User: The target is human-style lens protein gamma-crystallin D, or possibly a single domain of it: LSSPSLQITFYEDRGFQGRHYECSSDHANLQPYVGRCNSIRVDSGCWMLYEQPNFSGCQYFLRRGDYPDYQQWMGLSDSIRSCRLI
The starting binder is a nanobody: QVQLVETGGGLVQAGGSLRLSCVASGGTFSIDNMGWFRQAPGKERDFVAGIRWSGGSAYYQDSVKGRFTISRDNAKNTVYLQMNSLKPEDTAVYYCKAVIRYLSNPDVRYAVWGRGTLVTVSS

Predicted structure:
Amino acid sequence: LSSPSLQITFYEDRGFQGRHYECSSDHANLQPYVGRCNSIRVDSGCWMLYEQPNFSGCQYFLRRGDYPDYQQWMGLSDSIRSCRLI
Amino acid sequence: QVQLVETGGGLVQAGGSLRLSCVASGGTFSIDNMGWFRQAPGKERDFVAGIRWSGGSAYYQDSVKGRFTISRDNAKNTVYLQMNSLKPEDTAVYYCKAVIRYLSNPDVRYAVWGRGTLVTVSS
Repeated sequence: LSSPSLQITFYEDRGFQGRHYECSSDHANLQPYVGRCNSIRVDSGCWMLYEQPNFSGCQYFLRRGDYPDYQQWMGLSDSIRSCRLI
Repeated sequence: QVQLVETGGGLVQAGGSLRLSCVASGGTFSIDNMGWFRQAPGKERDFVAGIRWSGGSAYYQDSVKGRFTISRDNAKNTVYLQMNSLKPEDTAVYYCKAVIRYLSNPDVRYAVWGRGTLVTVSS
């Protein structure tokens, strides 16, 4: 059993399919863990996602919920390269 | 445990300014970040601005960039939101939020919310 945590999950494919990466901390560079990102679950916490590493480029605010494709967070592509718990 | 208390809300005319404050207290804890969210009637709670406690970098929702400024006083465990050029669409209850760690279990982060302070911007 894990401790309570603030968590977001990145999925490679739409509809929560494909490889996924569970994350509970800030990442200045998601590339080692997440190639393409086409759906997201926010289980807990609020998160800011960025298209570029180091919290750069377009930013998207995600609250708790399911985002079955990148249009759901108003994104223009499947590129998410950094994230920050806010 | 840790409590957040907001102050500074009120009624202001469009184009005016307000400054919100939020103090974190209660026990032994460290702050990772603090920030502000708002909830307008009939809408979901939205992010406004946040600040990292270490280093003080600030980040903003696009709709408030250039009008709102977030700042902090580390010694007082206090975050501020200076709101300038207020518009009627800024009317909302503003909630302070912090991400903290307790000294007794520093590997676990907790989200803590304040009770909110009402900001009303009249035209």
Where do they meet?

Expert: Numbering runs sequentially along each chain, without an antibody scheme. The site spans the target's strand residues C46, M48, Q59, F61 and R84 to I86, plus loop residues including S24, D26 and R63. The binder's framework F37 and F47 cover the hydrophobic part, E44 and D46 pair with target R63, and the CDR loops gather around the target's C-terminal end. All structures and binding outcomes here are computed, not measured.

User: With the starting design as the reference, does Y59→D strengthen binding?

Expert: No, predicted binding gets weaker. Binder Y59, in CDR2, rests against target R84 and I86, and the aspartate candidate has no reliable placement. Aspartate could complement R84's charge, but is probably too short to replace the ring's packing.

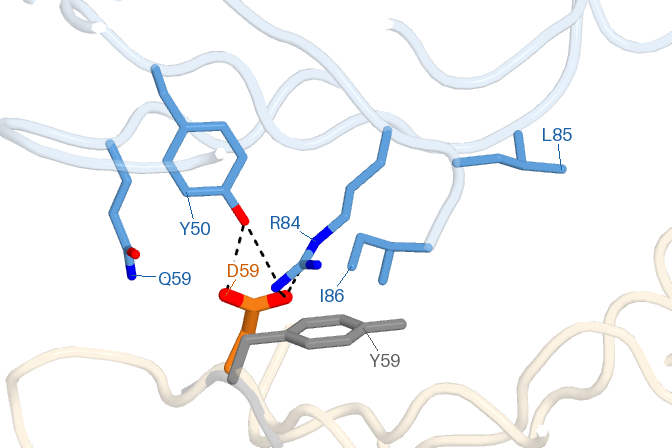
Y59→D near target R84 and I86, with the old side chain gray, the new one orange and target residues blue. Each close-up shows one of several predicted models, with close polar atoms joined by dashes; some don't hold up in repeat predictions, and the text doesn't count them.

User: Would swapping the reference for Y59→F with Y110→H be an improvement?

Expert: No, a predicted setback. Phenylalanine keeps the ring that meets target R84 and I86, while histidine replaces a CDR3 tyrosine that only grazes target L6. The docking becomes uncertain, and neither mutation can be blamed individually.

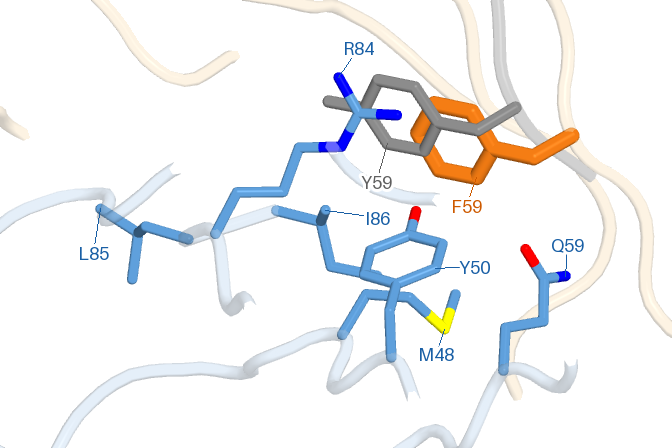
Y59→F beside target M48, R84 and I86.

User: Is R109→Y deleterious?

Expert: Yes, it is predicted to be. Binder R109, in CDR3, hydrogen-bonds to the backbone of target S24 and lies against L85. No dependable pose emerges with tyrosine, whose rigid ring may not reproduce arginine's flexible reach.

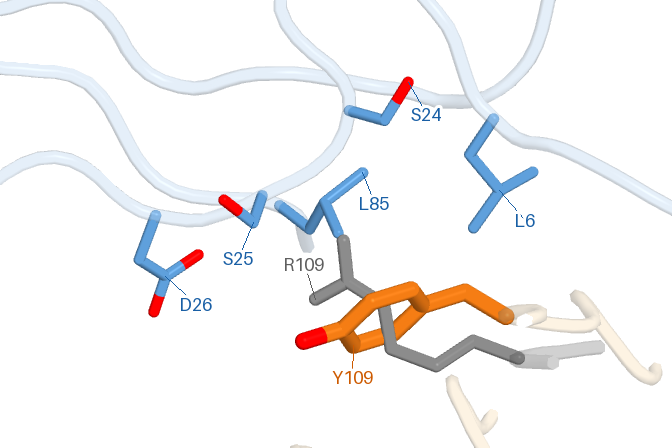
R109→Y near target S24, D26 and L85.

User: Is R52→T beneficial, detrimental or neutral?

Expert: Beneficial in the prediction, so this candidate becomes the reference. Binder R52, in CDR2, forms a salt bridge with target D26 but sits close to the positive target R84. Threonine only brushes R84, and binder R109 takes over the bridge to D26. The likely gain is less repulsion without leaving D26 unpaired.

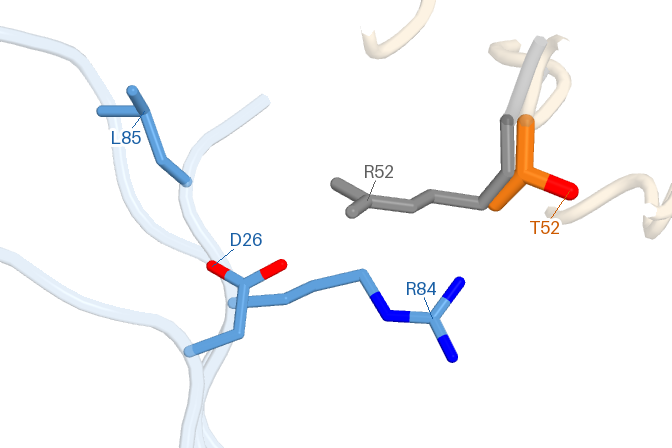
R52→T beside target D26, R84 and L85.

User: Is Y59→K with V99→T tolerated without loss of affinity?

Expert: No, predicted affinity falls sharply, and the complex has no trustworthy arrangement. Lysine brings positive charge toward target R84, while threonine puts a hydroxyl where CDR3's V99 packs against target L85 and I86. Either could be costly.

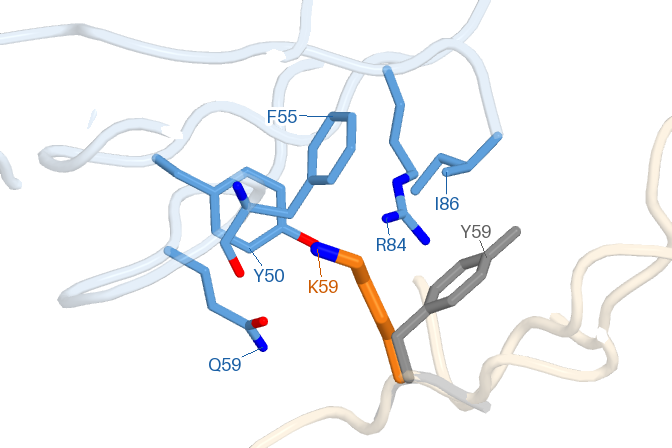
Y59→K near target R84 and I86, overlaid on the earlier design's pose.

User: Does R109→Y strengthen binding now that the reference carries T52?

Expert: No, modelled binding gets much weaker, again without a credible pose. Binder R109 now pairs with target D26 as well as contacting S24 and L85. Tyrosine cannot supply that charge, which may explain the larger penalty.

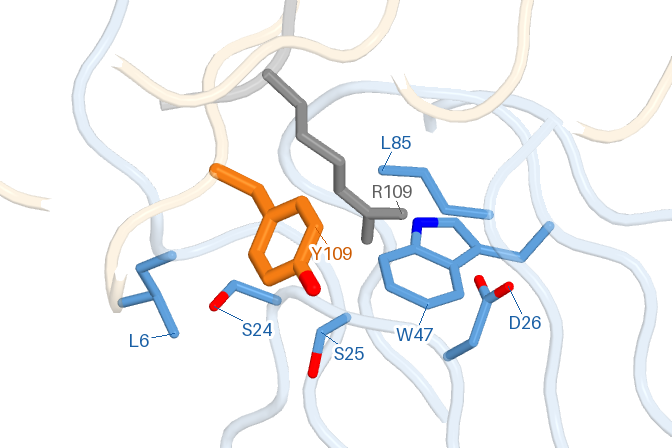
R109→Y near target S24, D26 and L85.

User: Would V108→Q with R109→T improve on the reference?

Expert: No, a large predicted setback, with the binder's position unresolved. Its V108 has no lasting target contact, so the loss of R109's bonds to target S24 and D26 is the likelier cause, though the pair does not isolate it.

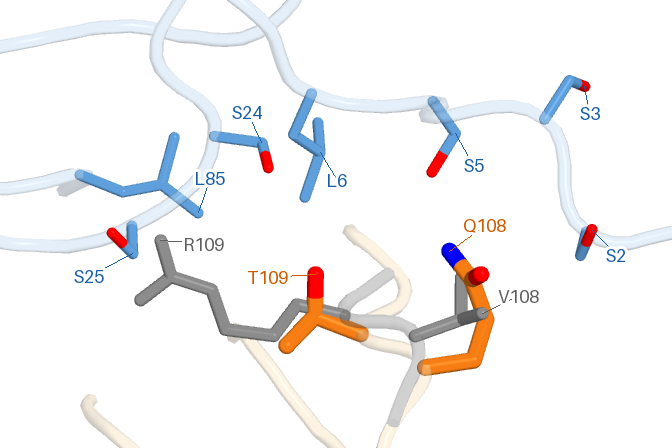
V108→Q and R109→T near target L6, S24 and L85, overlaid on the earlier design's pose.

User: Is D107→G deleterious?

Expert: Yes, predicted binding weakens and the pose becomes doubtful. Binder D107 makes no consistent contact with the target, so contacts do not explain this. Glycine might make CDR3 too flexible.

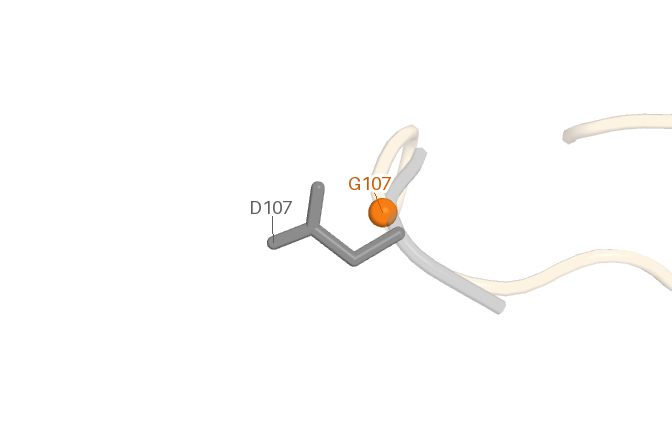
D107→G overlaid on the earlier design's pose, with no target residue close enough to draw.

User: Which label fits Y59→S: beneficial, detrimental or neutral?

Expert: Detrimental, as modelled, with no convincing docking. Serine keeps a hydroxyl but drops the ring that covers target R84 and I86, suggesting that a hydroxyl alone cannot do this binder position's job.

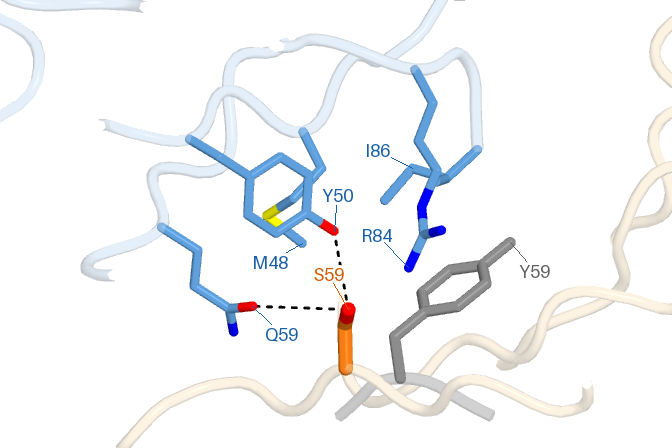
Y59→S near target Y50, R84 and I86.

User: Is R109→D tolerated?

Expert: No, much of the predicted affinity is lost, along with any clear pose. The binder gives up a long, positive side chain reaching target S24, D26 and L85 for a short acid that probably repels D26.

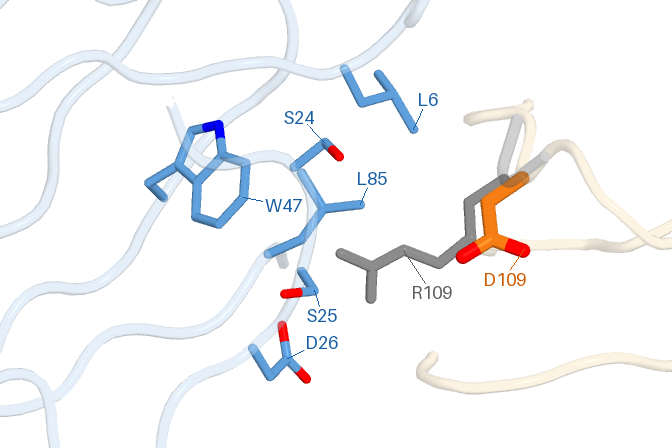
R109→D near target S24, D26 and L85, overlaid on the earlier design's pose.

User: Does V99→I strengthen binding?

Expert: Yes, it strengthens predicted binding, and the reference now carries T52 and I99. Both valine and isoleucine pack against target L85 and I86. With the partners unchanged, the extra carbon presumably fills this hydrophobic spot more snugly.

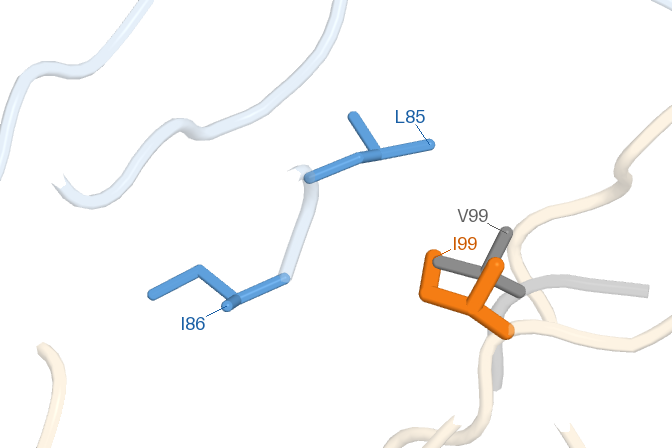
V99→I against target L85 and I86.

User: Would G56→D with S104→Y be a step up from that reference?

Expert: No, a major computed setback that leaves the binding mode unclear. Neither G56 in CDR2 nor S104 in CDR3 holds a steady contact with the target, so the interface offers no explanation. Altered loop shapes are one possibility.

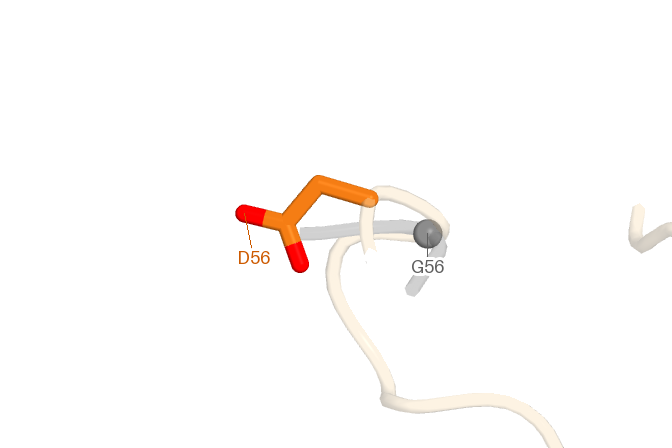
G56→D overlaid on the earlier design's pose, with no target residue near enough to show.

User: Is Y59→Q with R109→Y deleterious?

Expert: Yes, strongly so in the prediction, which finds no reliable fit. The binder loses both the ring over target R84 and I86 and the arginine bonded to S24 and D26. R109→Y already fares badly alone, so this says little about glutamine.

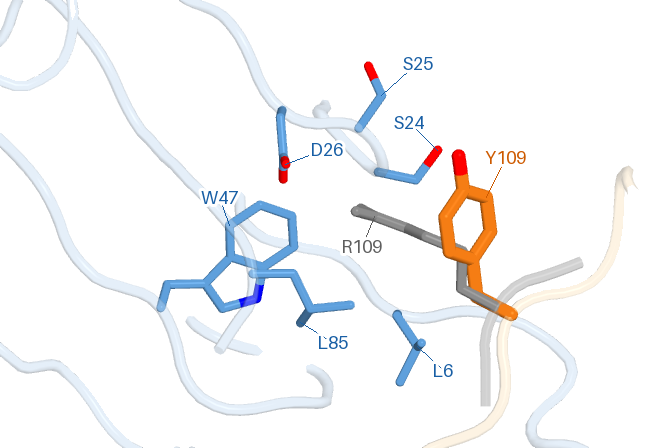
R109→Y near target S24, D26 and L85, overlaid on the earlier design's pose.

User: Beneficial, detrimental or neutral: Y59→E with Y110→F?

Expert: Neutral by prediction, so the reference stands. Binder E59 trades tyrosine's packing on target R84 and I86 for a salt bridge with R84, and both packs against and hydrogen-bonds to target Y50. Binder T52 now leans on R84, while position 110 goes from skimming target S2 to skimming S3 and L6. Glutamate's greater reach may allow bonds that aspartate cannot make, although the other mutations also differ between those candidates.

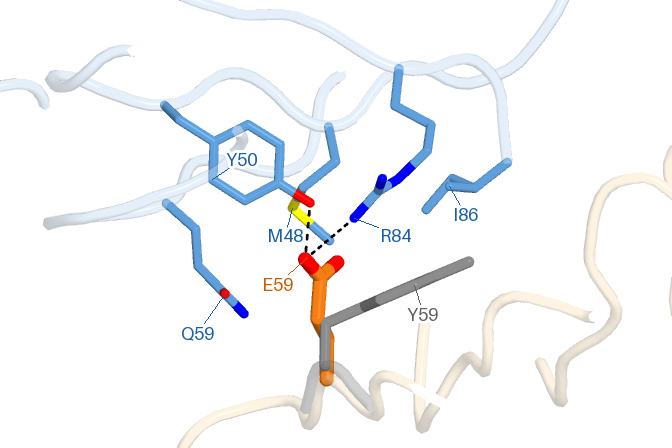
Y59→E beside target Y50, R84 and I86.

User: Is Y59→F with V108→D tolerated without loss of affinity?

Expert: Yes, and predicted affinity even improves greatly, making this the new reference. Binder F59 keeps target R84 and I86 and adds M48, a hydrophobic neighbor suited to a ring without a hydroxyl. Binder V108 barely reaches target S2, and D108 has no stable contact.

The interface shifts elsewhere too. Binder N33 gains a hydrogen bond to target D26, D62 gains one to target Q59, and F37 reaches target I86. Binder R109 loses its bonds to S24 and D26, and E44 stops packing on target R63. F59 is a plausible contributor, but it also appears in the weaker candidate with H110, and neither mutation is tested alone.

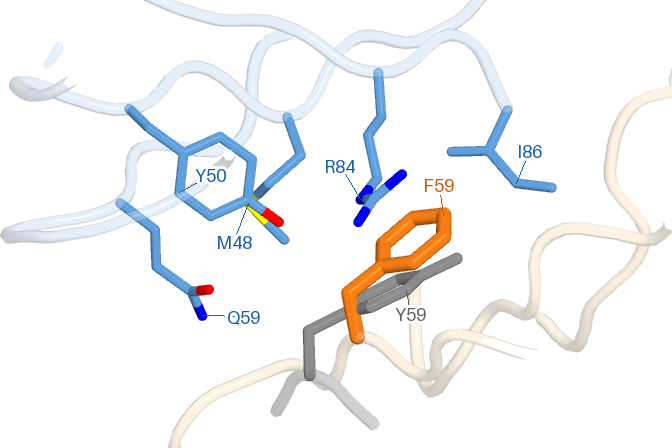
Y59→F against target M48, R84 and I86.

User: Does S30→I strengthen binding?

Expert: No, predicted binding stays about the same, and the reference keeps S30. Neither side chain at this CDR1 position engages the target steadily. A hydrogen bond appears between binder D108 and target S3, without a clear benefit.

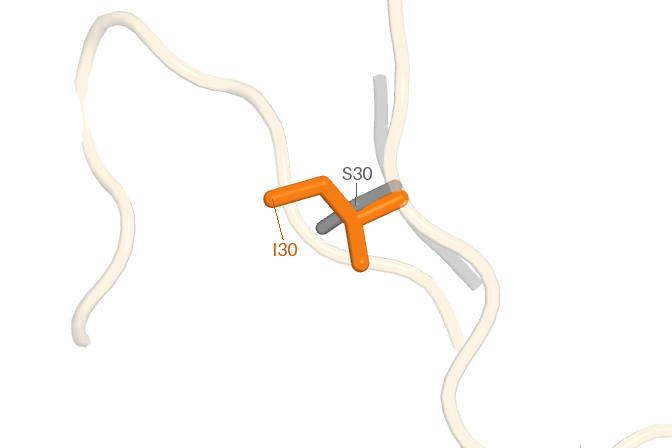
S30→I, with no target residue close enough to draw.

User: Would swapping the reference for K97→Q with A111→S help?

Expert: No, a large predicted setback with no secure pose. In CDR3, K97 packs on target I86 and hydrogen-bonds to its backbone, while A111 rests on target L6. Glutamine removes a positive charge near the target's C-terminus, and serine adds polarity against a leucine. Their separate costs are unknown.

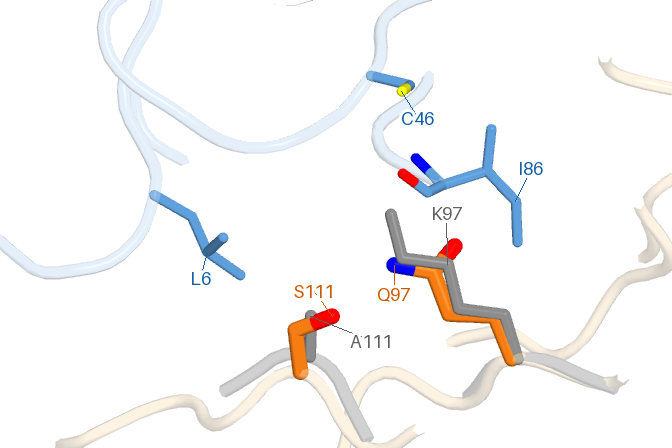
K97→Q and A111→S near target L6, C46 and I86, overlaid on the earlier design's pose.

User: Which design is best overall?

Expert: The one carrying R52→T, Y59→F, V99→I and V108→D: QVQLVETGGGLVQAGGSLRLSCVASGGTFSIDNMGWFRQAPGKERDFVAGITWSGGSAFYQDSVKGRFTISRDNAKNTVYLQMNSLKPEDTAVYYCKAIIRYLSNPDDRYAVWGRGTLVTVSS
Its interface is modelled with confidence, and its predicted binding is far better than the starting design's.

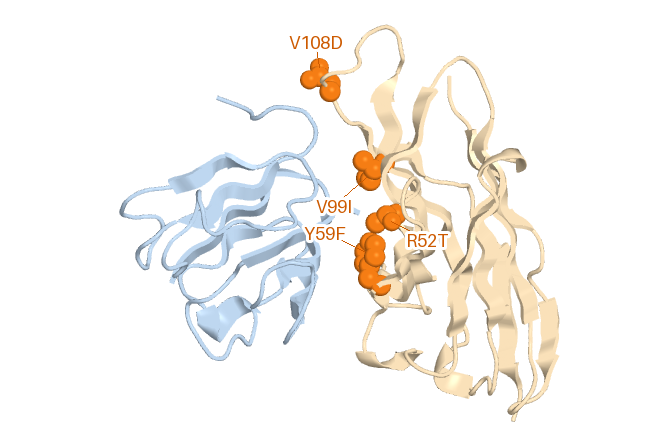
The whole final complex, with the target pale blue, the binder pale orange and side chains that differ from the start as orange spheres.

User: What does this target want from a binder?

Expert: The predictions favor hydrophobic cover for target M48, F61, L85 and I86, supplied by binder F37, F47, F59 and I99, with A111 against target L6. Isoleucine beats valine at 99. At 59, the best design has phenylalanine, glutamate is a possible alternative, and the short aspartate and serine do poorly.

Polar contacts surround that patch. Binder E44 and D46 pair with target R63, Y60 and D62 bond to target Q59, N33 bonds to target D26 and the L85 backbone, and K97 holds the I86 backbone. Of these, only K97 is mutated, and only in a pair.

The predictions also favor small, uncharged threonine at binder 52 and retaining R109, since every candidate replacing it does worse, even though it ends up simply packing on target S25. They argue against positive charge beside target R84, and against assuming that loop residues without contacts, such as binder D107, are free to change.